# Reshaping a nanobody interface on the sensor histidine kinase RcsC

The nanobody studied here covers a largely hydrophobic stretch of loops and neighboring helices, dotted with charged side chains, on the sensor histidine kinase RcsC from Nitrosocosmicus. All structures and binding effects come from computer prediction, and none has been measured.

Target sequence: MKLLAIDDNIDITRLVAEYCKREKIDCKEINDGEKGLFEIQKRHYDLILLDVAMPFYTGFDILRQLKKQGVRHKRIVILTGYNLKIEGIADYMDVGVREILKKPIGFDRFDMVVKSYLTNEKRPIHQEHK

Starting nanobody: QVKLEESGGGLVQAGRSLRLSCAASEHLTSFFQVGWFRQAPGKERESVAVIMLDRTSPSYADSVKGRFTISRDNAKKTLYLQMNSLKPEDTAVYYCAARSLLGPFSESWGQGTQVTVSS

Predicted starting complex, target first:
Amino acid sequence: MKLLAIDDNIDITRLVAEYCKREKIDCKEINDGEKGLFEIQKRHYDLILLDVAMPFYTGFDILRQLKKQGVRHKRIVILTGYNLKIEGIADYMDVGVREILKKPIGFDRFDMVVKSYLTNEKRPIHQEHK
Amino acid sequence: QVKLEESGGGLVQAGRSLRLSCAASEHLTSFFQVGWFRQAPGKERESVAVIMLDRTSPSYADSVKGRFTISRDNAKKTLYLQMNSLKPEDTAVYYCAARSLLGPFSESWGQGTQVTVSS
């Protein structure tokens, strides 16, 4: 099982990598939005954790480019410190955006979300407004 | 949508300086990212410098670090780019941009200002 973490905050990607190591998940960390896009295009990942508020090349730039290229059916969970609602990403659901998690993320919530997508369990897309 | 208008471009000798200005129709303090991007003929638009709402320091492309400085004057609703030690490789149209998450993601771009650096 492979997880990709795209966030310019190195502390966030390090925490995700430490979690993955403990859970024996193969993890790739990317701290740049443009490099994150190339990695999504290059390899298959079972789950992608995507920050939207990155400098220069944002998570929205990534999503727009994937949509333009006809990319479909990814498993993307957005991580954001902003109060972003699911309506703000509605145009990218075809690409594979499944949930929005607000930073800071509690361990129990993070663990539940990661395991639900990596256990080969199919989850319907749902709105989580809290 | 915020209106952005760049000024200050021109023809300048390598090694010299220019200062670009971007006048905004709204206060820039509510945008999660404001910044400068550039596009040389036949190339993709690339990042130069940005200010992030949730960060204390601007971010710079590696190609301009130490030479360019982004700043803003919140009272004047103006974003600046001080460009020192200009090189021919800096020749491009420079764009001001503002990006918001106060609702759906949105972005606004200025019309651009030409900077030409001669050898």

Residues are numbered sequentially along each chain, without an antibody numbering scheme. Each mutant is built from, and compared with, the best design so far, called the parent. Replacements are always in the nanobody.

## The M54–F56 loop and adjoining helix

The first mutant is Q33I/F105V. In the parent, Q33 of CDR1 hydrogen-bonds to the backbone of target M54, and F105 of CDR3 rests on target F60 and R64. The pair is predicted to diminish binding, and no reliable complex emerges. Isoleucine cannot form that hydrogen bond and valine has less reach than phenylalanine, so either could be responsible.

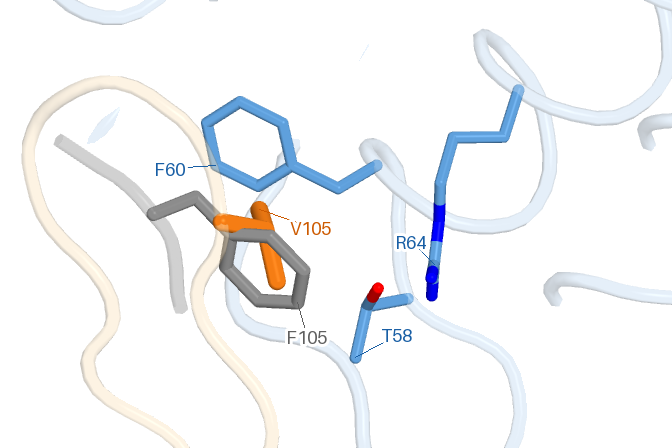
F105V overlaid on the parent's pose near target T58, F60 and R64, with the old side chain gray, the new one orange and target residues blue. Each close-up shows one of several predicted models, with close polar atoms joined by dashes; the text goes by what most predictions agree on, which may be fewer bonds.

V50F enlarges a CDR2 residue that lies against target P55 and F56. The result is a predicted loss, with the nanobody's placement left uncertain. Although the patch is hydrophobic, there may be too little room here for a ring.

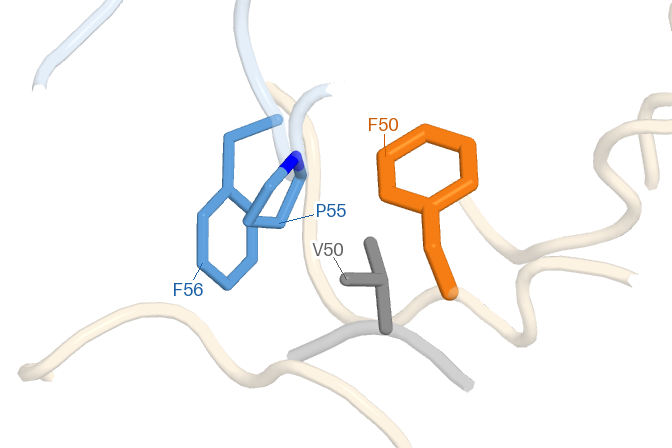
V50F beside target P55 and F56.

R99I replaces a CDR3 arginine that forms a salt bridge with target D61 and a hydrogen bond to the backbone of target F56, while lying near the like charge of target R64. It is predicted to destabilize the complex severely, leaving no dependable pose. Isoleucine can make neither polar interaction, which probably outweighs any relief from repulsion.

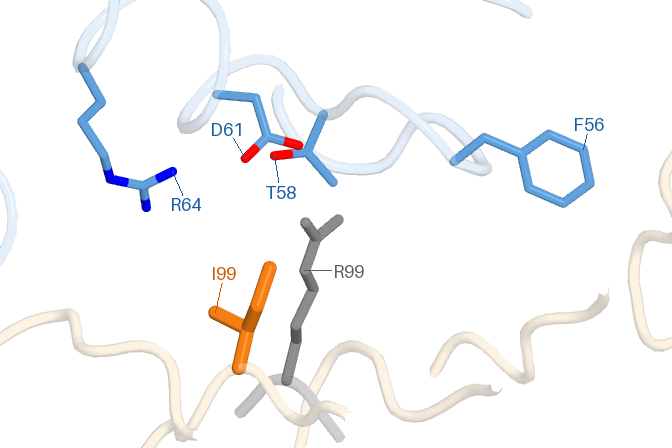
R99I with target F56, T58, D61 and R64.

M52E/F105Y alters the CDR2 methionine covering target A53, M54 and P55, and adds a hydroxyl to the ring on target F60 and R64. A large loss is predicted, again without a trustworthy structure. Burying a carboxylate on a nonpolar patch is usually costly, but the tyrosine may also contribute.

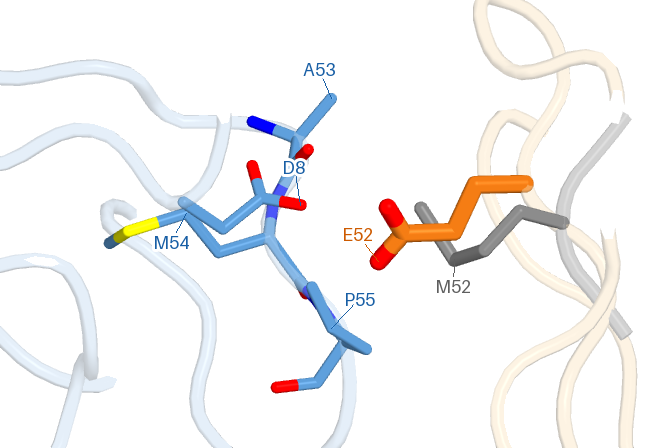
M52E near target D8, A53, M54 and P55.

S59F changes a small CDR2 residue in contact with target P55 and F56. This replacement is predicted to boost binding and enters the parent. F59 meets the same partners, presumably covering more of their rings than serine can.

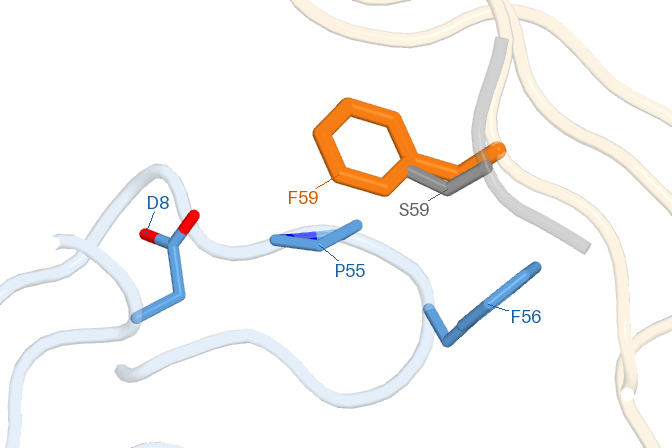
S59F with target D8, P55 and F56.

## The surface from Y82 to G88

In P104G, the CDR3 proline that grazes target G88 becomes glycine. The mutant is predicted to be beneficial and is carried forward. G104 touches target G88 just as lightly, so contacts do not explain the gain; a freer backbone may help the loop settle.

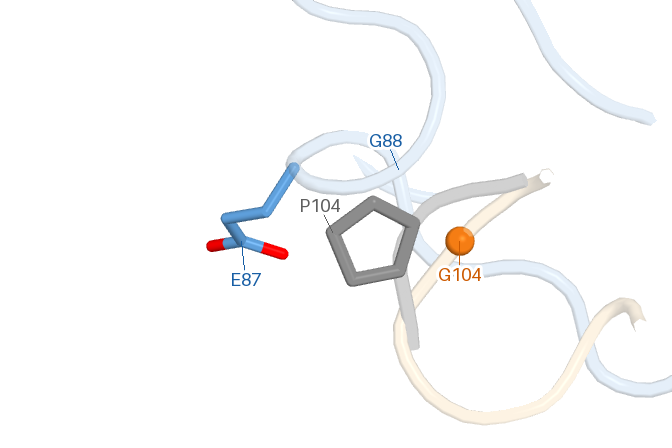
P104G near target E87 and G88.

F32L removes a CDR1 ring that sits against target A53, T58 and Y82. Binding is predicted to diminish. Leucine keeps target A53 and Y82, but both it and nanobody R99 lose touch with target T58. Nanobody L53 and F105 find new contacts, apparently too little to make up for the ring.

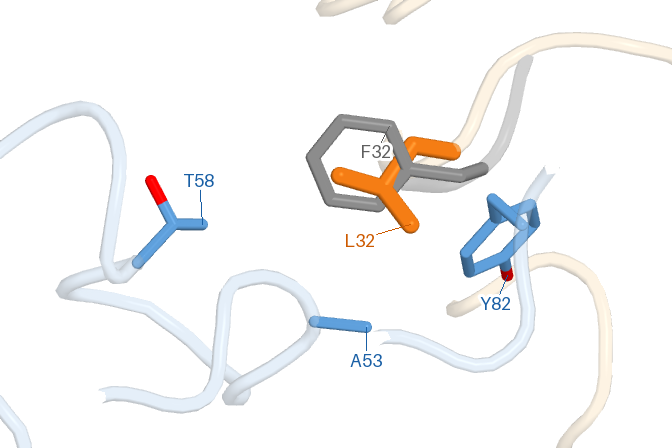
F32L among target A53, T58 and Y82.

## Around F56 and the acidic residues

F59N/R99H exchanges the ring on target P55 and F56 along with the arginine, which in this parent engages target F56, T58 and D61. Together they are predicted to be strongly deleterious. N59 still meets the same partners, but H99 has no lasting contact, and nanobody Q33 shifts its hydrogen bond from target M54 to F56. Both the smaller surface at 59 and the missing salt bridge could matter.

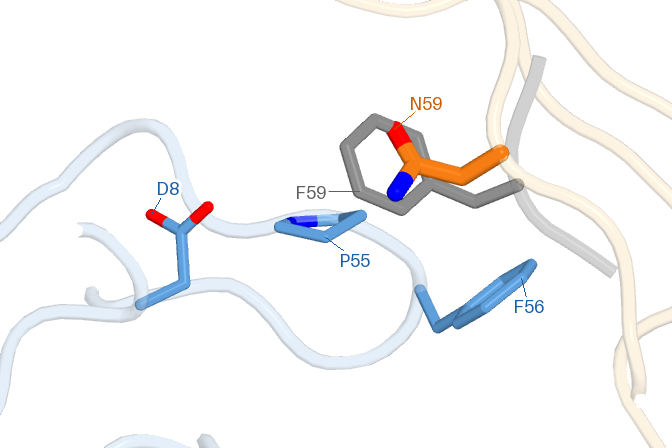
F59N with target D8, P55 and F56.

V50S/D54E makes the valine on target P55 and F56 polar, and lengthens a CDR2 aspartate that only brushes target Y82. The pair is predicted to diminish binding sharply, and its pose is unreliable. Lost hydrophobic packing at 50 is a plausible cause, though the two effects cannot be separated.

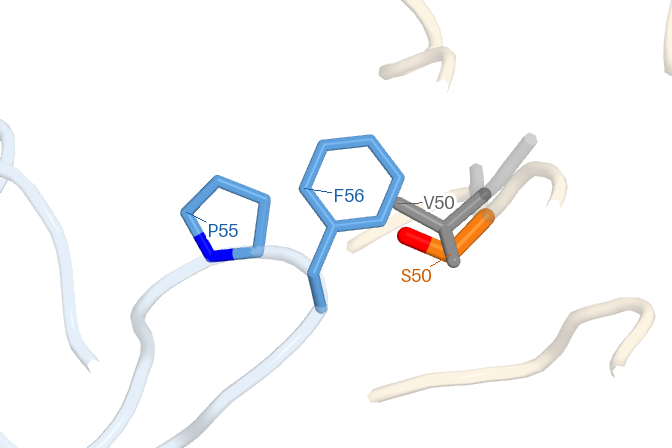
V50S beside target P55 and F56.

Next comes R55M/F105Y. R55 of CDR2 pairs with target D8 and hydrogen-bonds to the backbone of target A53, while F105 lies on target F60. The combination gives a large predicted loss. Y105 stays on target F60, whereas M55 holds no steady partner, which points toward the lost arginine. However, F105Y appears in both this mutant and M52E/F105Y, so it too remains suspect.

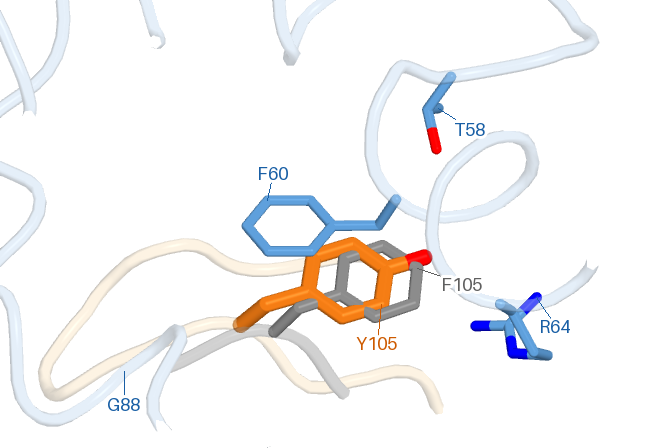
F105Y near target T58, F60, R64 and G88.

R99S shortens the side chain that reaches target F56, T58 and D61. It is predicted to destabilize the complex. Serine makes no persistent contact, and the interface rearranges: nanobody Q33 again switches to target F56, F105 leaves target F60, and E107 loses its salt bridge to target R64. Nanobody L102 moves onto target F60 and R64, perhaps softening the loss. Since isoleucine also falls short, arginine's reach and charge seem to be what this site favors.

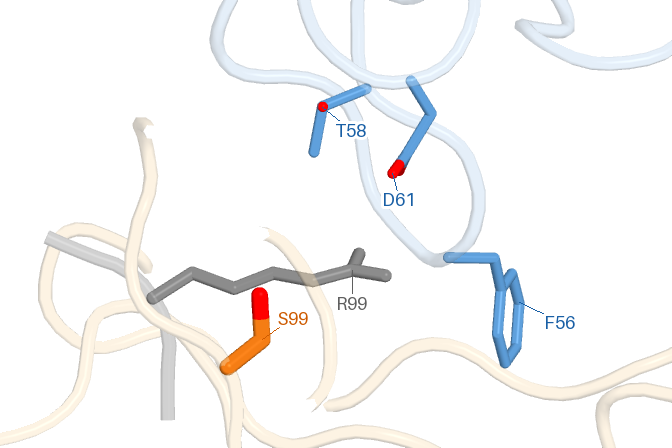
R99S with target F56, T58 and D61.

## Where CDR3 meets V52, F60 and Y82

L101W/F105I enlarges the CDR3 leucine nestled among target V52, F60 and Y82, and trims the phenylalanine on target F60. The prediction is a steep loss, with no credible binding mode. Tryptophan may crowd the site, isoleucine may cover target F60 poorly, or both.

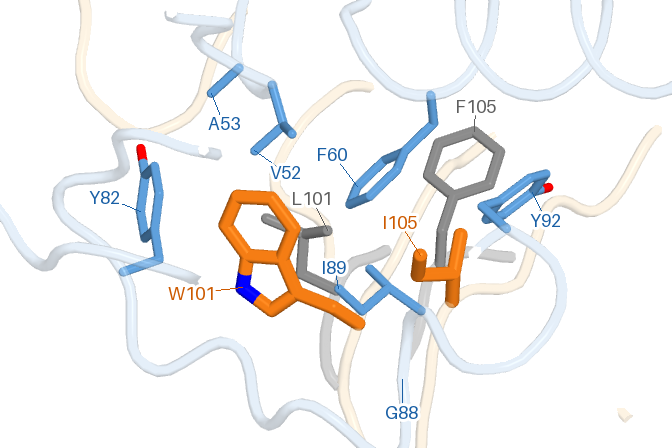
L101W/F105I with target V52, A53, F60, Y82, G88, I89 and Y92.

D54Y/L101I puts a ring on the residue skimming target Y82 and moves the branch point of the leucine on target V52, F60 and Y82. This mutant is predicted to be deleterious. Nanobody Y54 and L53 now lean on target Y82, while I101 keeps target F60 and Y82 but loses V52. Nanobody Q33 and M52 release target M54, and V50 leaves target P55, suggesting that the new packing comes at the expense of the central loop.

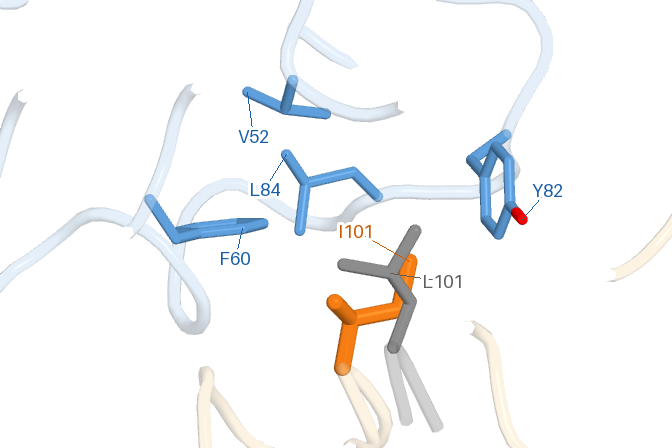
L101I among target V52, F60, Y82 and L84.

R99Q/L101F neutralizes the arginine on target F56, T58 and D61 and makes the leucine on target V52, F60 and Y82 aromatic. It is predicted to destabilize the complex greatly, and no convincing pose is found. Losing the salt bridge fits the other results at 99, and the ring at 101 may add crowding.

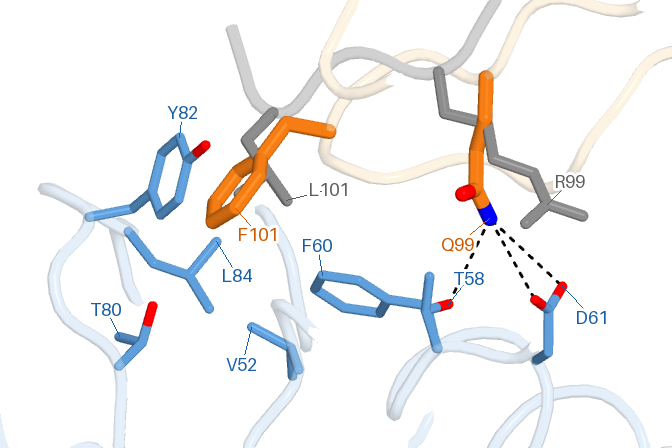
R99Q/L101F with target V52, T58, F60, D61, T80, Y82 and L84.

L102E/G104S changes a CDR3 leucine with no regular target partner and the glycine at the edge of target G88. The pair is predicted to stabilize the complex and becomes the parent. E102 only skims target N83, and S104 packs against target G88. Between them, nanobody G103 gains backbone-to-backbone hydrogen bonds with target N83 and K85, while L101 adds target A53. The benefit probably comes from a better seated loop, though neither replacement can be credited alone.

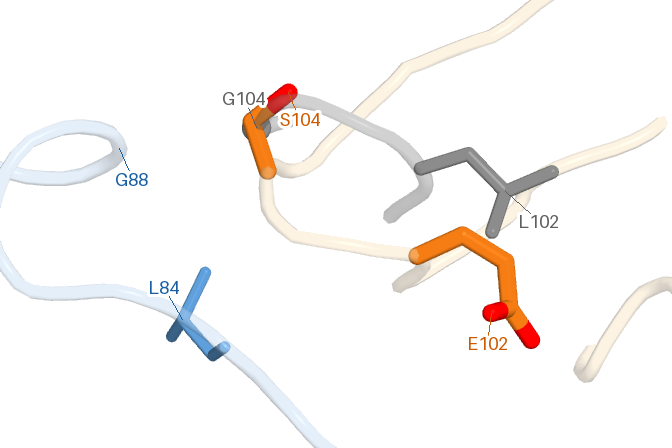
L102E/G104S near target L84 and G88.

F59Y/L101I adds a hydroxyl to the ring on target P55 and F56 and swaps the leucine, now on target V52, A53 and Y82, for its isomer. A gain is predicted, and both replacements are kept. Y59 retains its partners, while I101 trades target A53 for L84. L101I earlier accompanied a predicted loss, so that loss may have come from D54Y, or isoleucine may suit only the reshaped loop. The present gain could also belong to Y59.

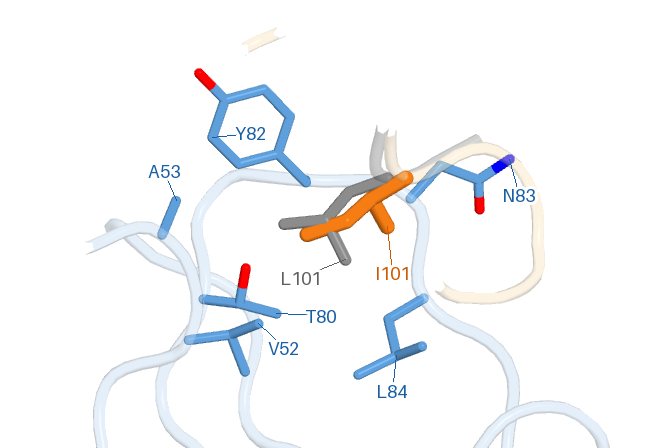
L101I with target V52, A53, T80, Y82, N83 and L84.

## The resulting interface

This last mutant is the best overall. It differs from the start by S59Y/L101I/L102E/P104S, has a confidently modelled interface, and is predicted to bind far better.

Final nanobody: QVKLEESGGGLVQAGRSLRLSCAASEHLTSFFQVGWFRQAPGKERESVAVIMLDRTSPYYADSVKGRFTISRDNAKKTLYLQMNSLKPEDTAVYYCAARSIEGSFSESWGQGTQVTVSS

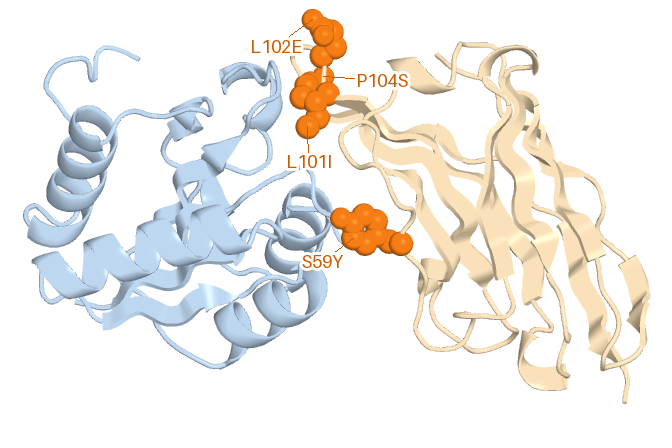
The final complex, with the target pale blue, the nanobody pale orange and the side chains that differ from the start as orange spheres.

## What the target favors

The predictions favor close nonpolar cover over the target's A53–F56 loop: a compact valine at nanobody position 50 and an aromatic ring at 59, with F32 spanning target A53, T58 and Y82. Nanobody M52 and Q33 also hold this loop, although neither was varied alone.

Around that core, the models keep nanobody R99 on target D61, R55 on target D8 and E107 on target R64. The evidence is firmest for R99, since every mutant lacking it brings a predicted loss.

Toward target Y82–G88, the predictions favor a medium aliphatic side chain at nanobody 101, a small residue at 104, and a loop that lets G103 pair with the target backbone, while F105 stays on target F60. They argue against a ring at 50, leucine at 32 and removal of R99. With less certainty, because these came only in pairs, they also discourage serine at 50, charge at 52, tyrosine at 54, loss of R55, aromatic bulk at 101 and replacement of F105.